Engineer: The target is a YCII-related domain-containing protein: MFIVTVTYTAPLEDVEPLRPAHGDWLKQQIARRTLLVAGRQKALTGGVYLAPQMPVEDLGRLLATDPYVVGGVADHTVTEFTPHLVVPGLEALTVYE

The starting antibody Fv is: VH: QVQLQESGPGLVKPSETLSLTCTVSGFTGRFYDDHWVRQAPGKGLEWLGVIMTGEPPSYNTPFTSRLTISVDTSKNQFSLKLSSVTAADTAVYYCARDAGPDSYHWGQGTLVTVSS VL: EIVLTQSPDFQSVTPKEKVTITCRASQSVLEALHWYQQKPDQSPKLLIKHATSLMSGIPSRFSGSGSGTDFTLTINSLEAEDAATYYCQQSFYTPFTFGQGTKLEIK

Structure prediction before any mutation:
């Protein structure tokens, strides 16, 4: 699985016009299950996504379509991890390979 | 099934505040964008603003000083207030909720006439 | 502000003909371009979301194409019930904007 950290690279006033397009993009990824969780950082410095296991270059291609990236107002960093322990109801996240 | 219904006065006097409420029923999602759009008689569609879940509203430029969009999540309602109205604000007002690729719903619209 | 220019403004068409409506954006909106149908005294109805995605319940004779600045709505084999005004709308950059509309009438 992947943690994606989104960091704004522009002032909030330049981010705000893209926020609705970005929100729509997130809803599409949630509906398609290419992202599992998405949220805004409380410090208002960006966001965090949880992505399911996929080829890392497929994740990179997906993230390049984010309106914040296309509009030049944010960057992504990616951390891959293996989910070993989950609460009941989230066992599908422990699928390896 | 999801339904949106606009409500409010159909006649508003010049210089007063136009106030509308959209009531959403049959919706169980947690993340959505709520829009207001209007259409003057015989004219095209004009986007007024949006309020996204957990975000402040964003307004169309001519309306930033007169328009307030707000949400009451406990009643599953969202509202529009447009101050200092003139005859140019006479239009059918639509509410809409966008909750994803297969969840995009419009109200039936309500005509608001600004007249003495 | 992104200006959307539709063409044509008006078209009178015969049933079963192919109809093409275009929308040109003043700057790129990528694929954040949507098509609506509006019949008299009705609310707008979303036909196509994100340039090409046909909404559930919309007849397959409707299709959308394009990206960036140039977009097309196509109606293959027009039916009488398709007489309406059609709008494009962008949601890439606020303020969101609509095209001026294209009115289709049945001859």

Analyst: All structures and binding effects discussed here are computed predictions, not measurements.

Engineer: Numbering each chain sequentially, what does light-chain F96→I in CDR-L3 do?

Analyst: It is predicted to be tolerated, and the start remains the baseline. The starting Fv cannot be placed reliably on the target, so the phenylalanine's role is unclear. The smaller isoleucine makes no consistent contact with the target.

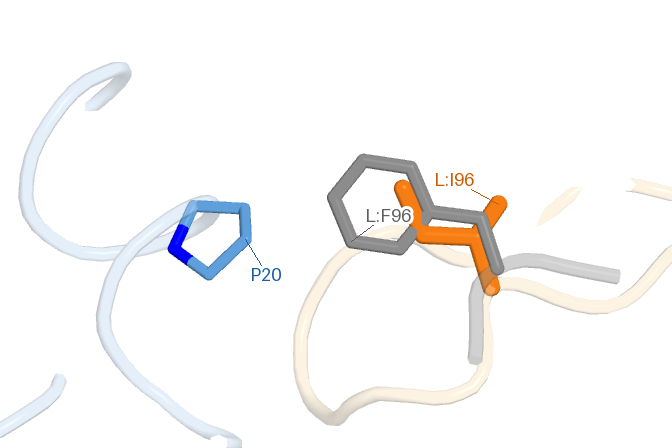
Light-chain F96→I is shown near target P20, with the old side chain gray, the new one orange and the target blue. In every panel, a dashed line is a polar contact in that particular model; the description keeps to bonds found in a majority of the models.

Engineer: What about heavy-chain P101→T in CDR-H3?

Analyst: Predicted binding is weaker, so proline stays. Threonine would free a backbone that proline restrains, but neither version has a dependable bound structure to confirm a cause.

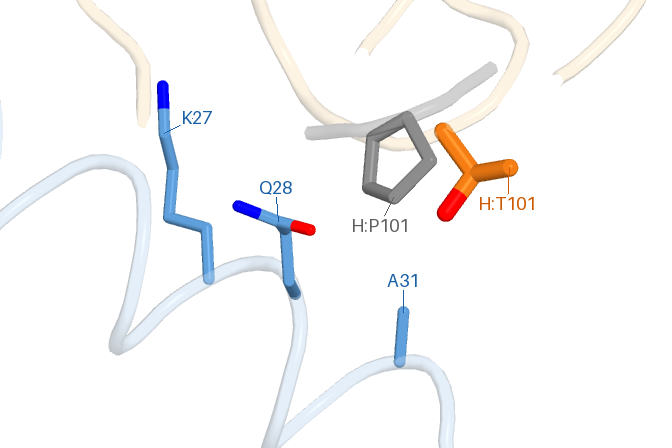
Heavy-chain P101→T is shown with target K27, Q28 and A31.

Engineer: How does light-chain F96→Y fare?

Analyst: This candidate is a poorer predicted binder and is set aside. The edit adds only a hydroxyl to the ring. With the Fv's placement uncertain before and after, contacts cannot explain the loss.

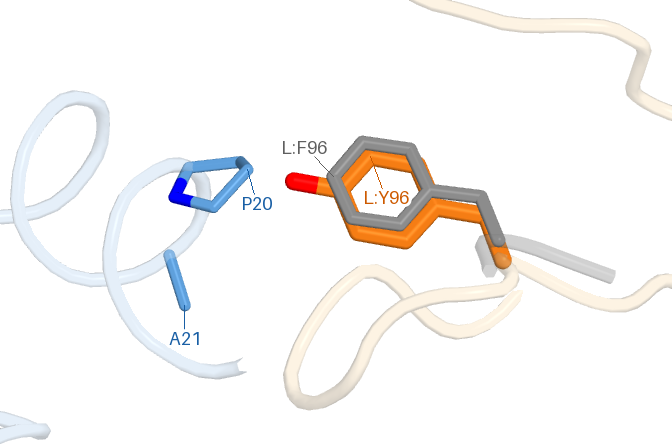
Light-chain F96→Y appears beside target P20 and A21.

Engineer: And heavy-chain D33→E in CDR-H1?

Analyst: That is predicted to be damaging, and aspartate stays. Glutamate keeps the negative charge but reaches one carbon farther, so length may matter here, though neither complex is modelled well enough to say why.

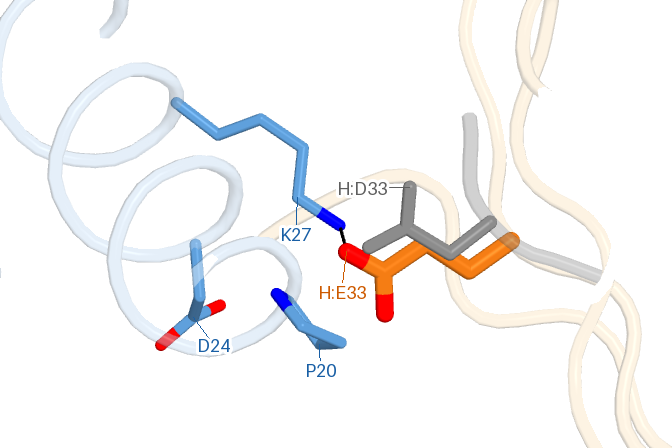
Heavy-chain D33→E is drawn with target P20, D24 and K27.

Engineer: What happens with heavy-chain S58→L in CDR-H2?

Analyst: Predicted binding is stronger, and this candidate becomes the baseline. Where the serine version had no settled placement, leucine now rests against target E16 and P20. Its larger, nonpolar side chain plausibly suits the proline ring and the carbon stem of the glutamate.

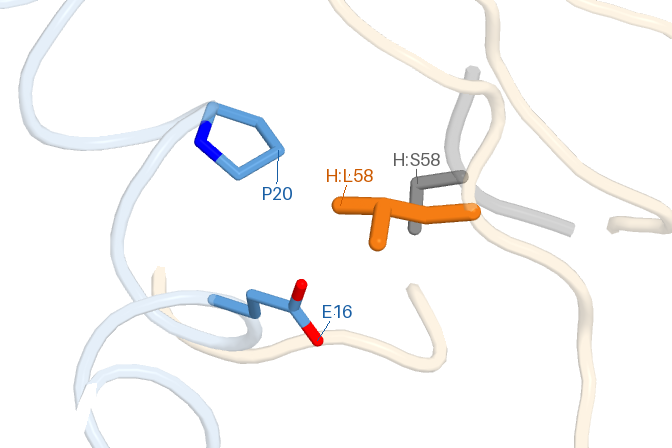
Heavy-chain S58→L is shown with target E16 and P20.

Engineer: On that baseline, what does light-chain F96→H do?

Analyst: Predicted binding is about the same, so phenylalanine stays. It lies against target P20, which histidine only grazes. Light-chain H50 also loses its packing with target D24, and light-chain Y93 with target P17. These losses apparently cost little.

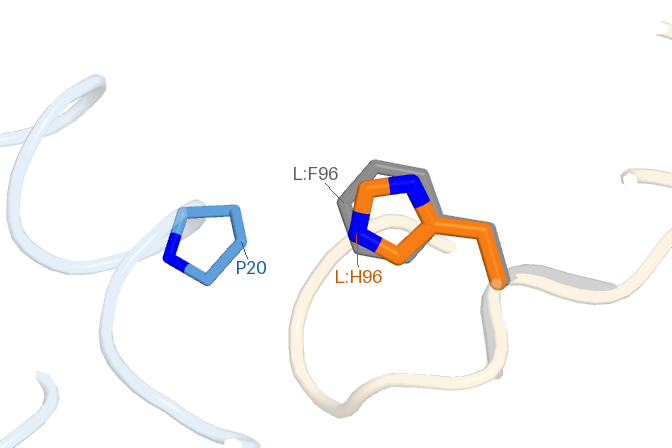
Light-chain F96→H appears next to target P20.

Engineer: How about heavy-chain M52→W in CDR-H2?

Analyst: It is a far poorer predicted binder and is dropped. Methionine fits against target R19 and P20, whereas with tryptophan the Fv has no reliable placement. The rigid double ring may be too bulky for a space that a flexible chain can occupy.

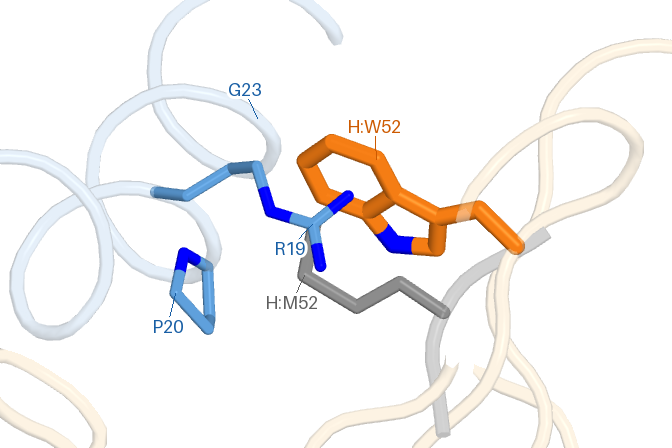
Heavy-chain M52→W is drawn with target R19, P20 and G23.

Engineer: What comes of light-chain F92→M in CDR-L3?

Analyst: The edit is predicted to be tolerated, leaving the baseline unchanged. Phenylalanine covers a hydrophobic patch formed by target L18, P67 and V70. Methionine keeps P67 and V70 but misses L18, and light-chain Y93 loses contact with target P17. A nonpolar side chain seems sufficient here, even without a ring.

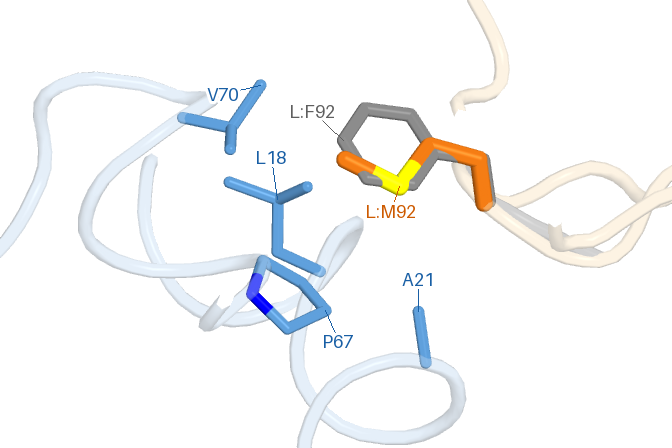
Light-chain F92→M is shown with target L18, A21, P67 and V70.

Engineer: And next door, light-chain S91→W?

Analyst: Predicted binding is much weaker, so serine stays. It just brushes target A21, and with tryptophan the complex can no longer be modelled with confidence. A faint contact need not mean spare room: the large ring may crowd the interface or the antibody's own loops.

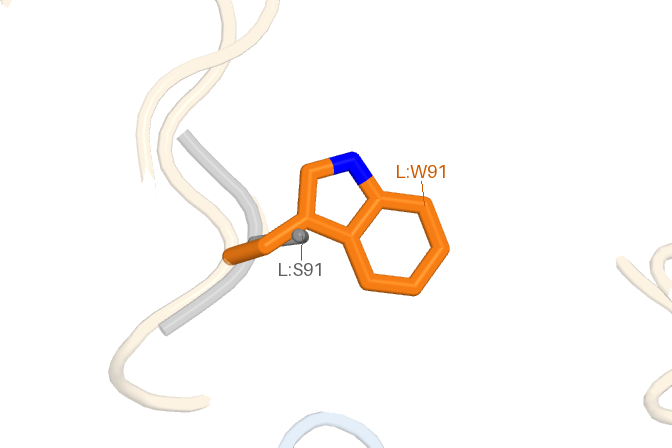
Light-chain S91→W is shown with no target residue near enough to draw.

Engineer: What does light-chain H50→K in CDR-L2 do?

Analyst: It is predicted to be damaging and is not kept. Histidine sits against target D24 and Q28 and hydrogen-bonds to both, while the lysine candidate has no clear bound arrangement. Although a positive charge might seem suited to that aspartate, a flexible lysine probably cannot reproduce the compact ring's geometry.

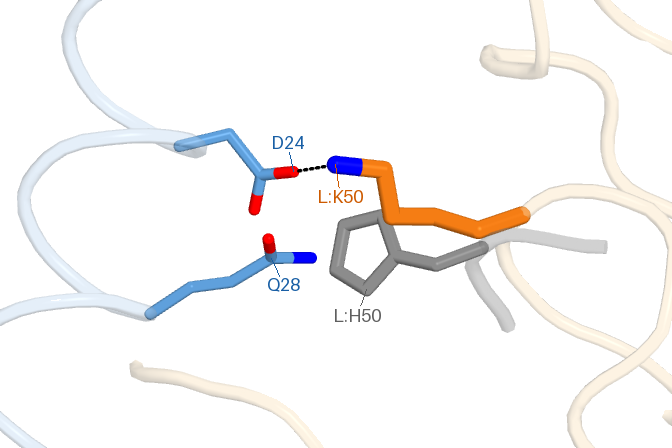
Light-chain H50→K appears with target D24 and Q28.

Engineer: How does light-chain F96→Y fare now that heavy-chain L58 is present?

Analyst: Predicted binding is far weaker than the baseline's, and phenylalanine stays. Its contact with target P20 gives way to an uncertain placement of the whole Fv. Since isoleucine and histidine are tolerated while tyrosine hurts in both backgrounds, the likely problem is the extra reach of its hydroxyl.

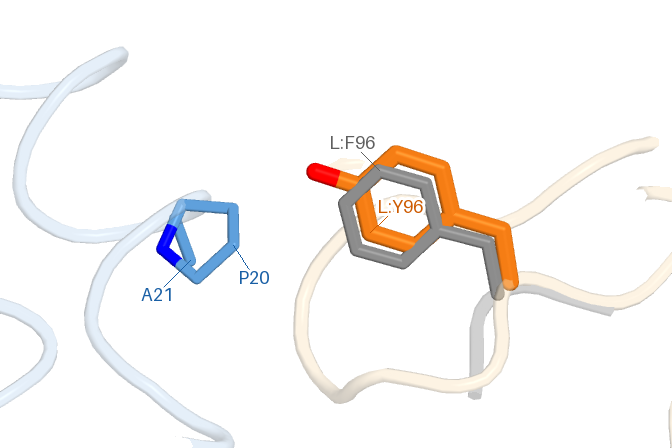
Light-chain F96→Y is drawn beside target P20 and A21.

Engineer: What about heavy-chain L58→R?

Analyst: This candidate is a poorer predicted binder, so leucine remains. Leucine lies against target E16 and P20. Arginine forms a salt bridge with E16 and touches target R19 and P20, but brings its positive charge close to that of R19. Light-chain H50 also loses its packing against target D24. The repulsion and lost packing may outweigh the new bridge.

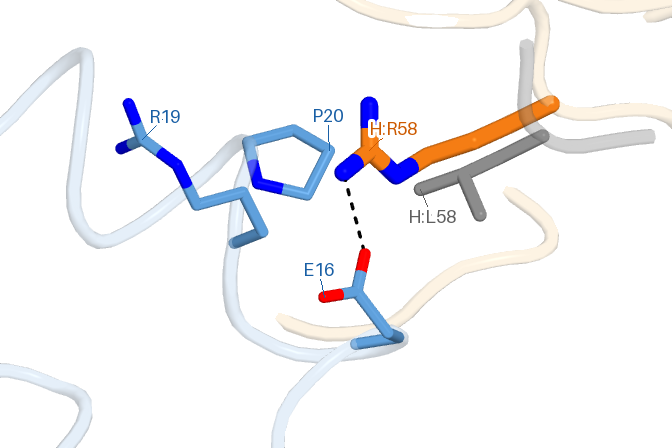
Heavy-chain L58→R is shown with target E16, R19 and P20.

Engineer: And heavy-chain M52→E?

Analyst: That is predicted to be advantageous, and it joins heavy-chain L58 in the baseline. Glutamate preserves methionine's packing against target R19 and P20 and adds a salt bridge to R19. The same arginine gains a hydrogen bond from the backbone of heavy-chain P56 and contact with heavy-chain L58. A similarly slender side chain with a complementary charge seems to help the loop settle around it.

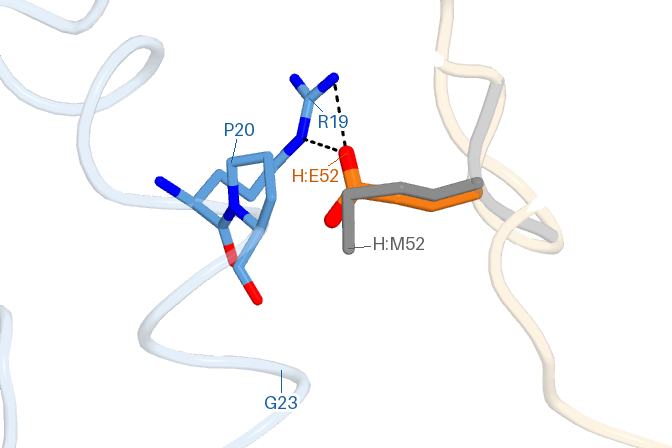
Heavy-chain M52→E appears with target R19, P20 and G23.

Engineer: What happens with light-chain A32→Y in CDR-L1?

Analyst: Predicted binding is much stronger, and the edit is carried into the baseline. Alanine has no lasting contact with the target, while tyrosine reaches target D24 and P67. Light-chain F92 loses contact with target V70, apparently a small price. The ring probably fills a gap that a methyl group leaves open.

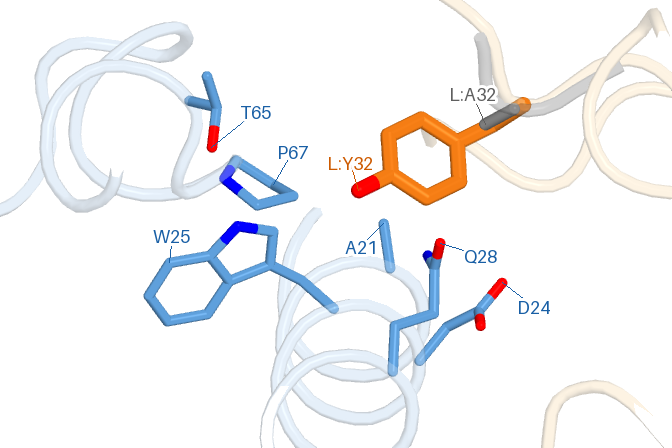
Light-chain A32→Y is drawn with target A21, D24, W25, Q28, T65 and P67.

Engineer: From there, what does heavy-chain E52→F do?

Analyst: It gives a poorer predicted binder, so glutamate stays. Phenylalanine still leans on target R19 but gives up the salt bridge and the contact with target P20. Elsewhere, heavy-chain D98 gains a salt bridge and a backbone hydrogen bond with target K27. These do not make up the loss, which suggests that pairing an acid with target R19 matters more.

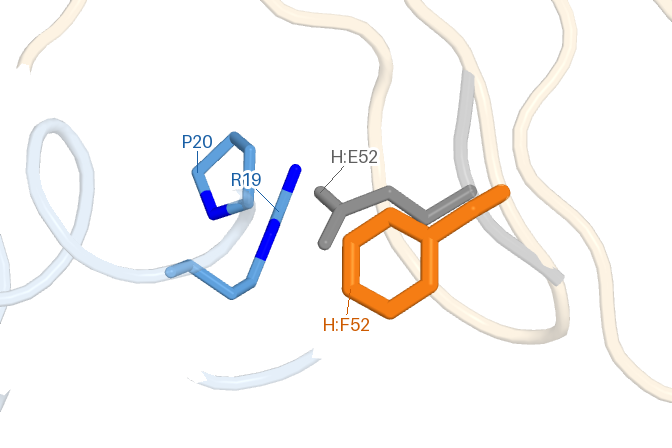
Heavy-chain E52→F is shown beside target R19 and P20.

Engineer: How about light-chain Y93→I in CDR-L3?

Analyst: Predicted binding is essentially unchanged, and the baseline keeps tyrosine. Both side chains rest on target P17 and L18, although with isoleucine, light-chain T94 loses its packing against P17. Nonpolar surface seems to count for more here than the ring or its hydroxyl.

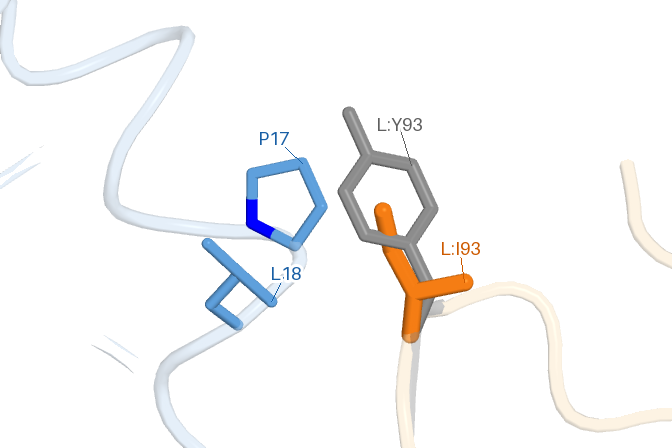
Light-chain Y93→I appears with target P17 and L18.

Engineer: Which candidate is best overall?

Analyst: The one combining heavy-chain S58→L, heavy-chain M52→E and light-chain A32→Y. It is a far better predicted binder than the start, with a confidently modelled interface.

Its sequence is: VH: QVQLQESGPGLVKPSETLSLTCTVSGFTGRFYDDHWVRQAPGKGLEWLGVIETGEPPLYNTPFTSRLTISVDTSKNQFSLKLSSVTAADTAVYYCARDAGPDSYHWGQGTLVTVSS VL: EIVLTQSPDFQSVTPKEKVTITCRASQSVLEYLHWYQQKPDQSPKLLIKHATSLMSGIPSRFSGSGSGTDFTLTINSLEAEDAATYYCQQSFYTPFTFGQGTKLEIK

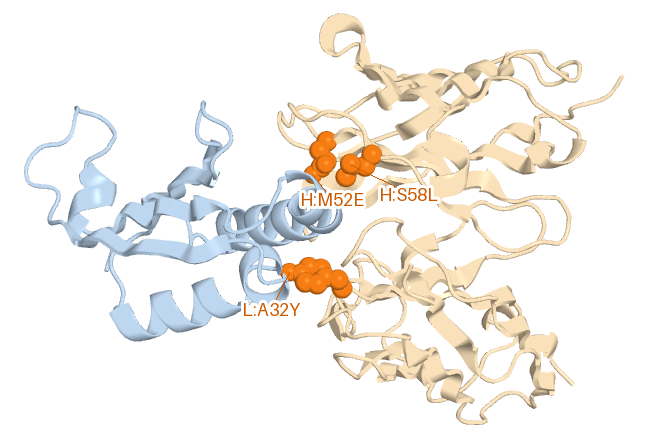
The whole complex is shown with the target pale blue, the binder pale orange and the side chains that differ from the start as orange spheres.

Engineer: So what does this target want from a binder?

Analyst: The predictions favor acids facing its basic residues and nonpolar packing along its helices. Heavy-chain E52 pairs with target R19, heavy-chain E55 with target R19 and R40, and heavy-chain D33 with target K27, though no edit tests E55. Heavy-chain L58 supplies uncharged packing against target E16, R19 and P20, and heavy-chain P101 meets target Q28 and A31.

They also favor a large ring at light-chain 32, where tyrosine reaches target D24 and P67, and histidine at light-chain 50 for hydrogen bonds to target D24 and Q28. Light-chain 92 and 93 appear to need mainly hydrophobic surface for target P17, L18 and P67, accepting methionine and isoleucine respectively. Beside them, light-chain T94 makes a backbone hydrogen bond with target P17, and light-chain F96 touches target P20.

The predictions disfavor bulky aromatics at heavy-chain 52 and light-chain 91, arginine at heavy-chain 58, lysine at light-chain 50 and threonine at heavy-chain 101. Even conservative extensions, heavy-chain D33→E and light-chain F96→Y, weaken predicted binding, so added size seems to help only where there is room and a suitable surface to meet.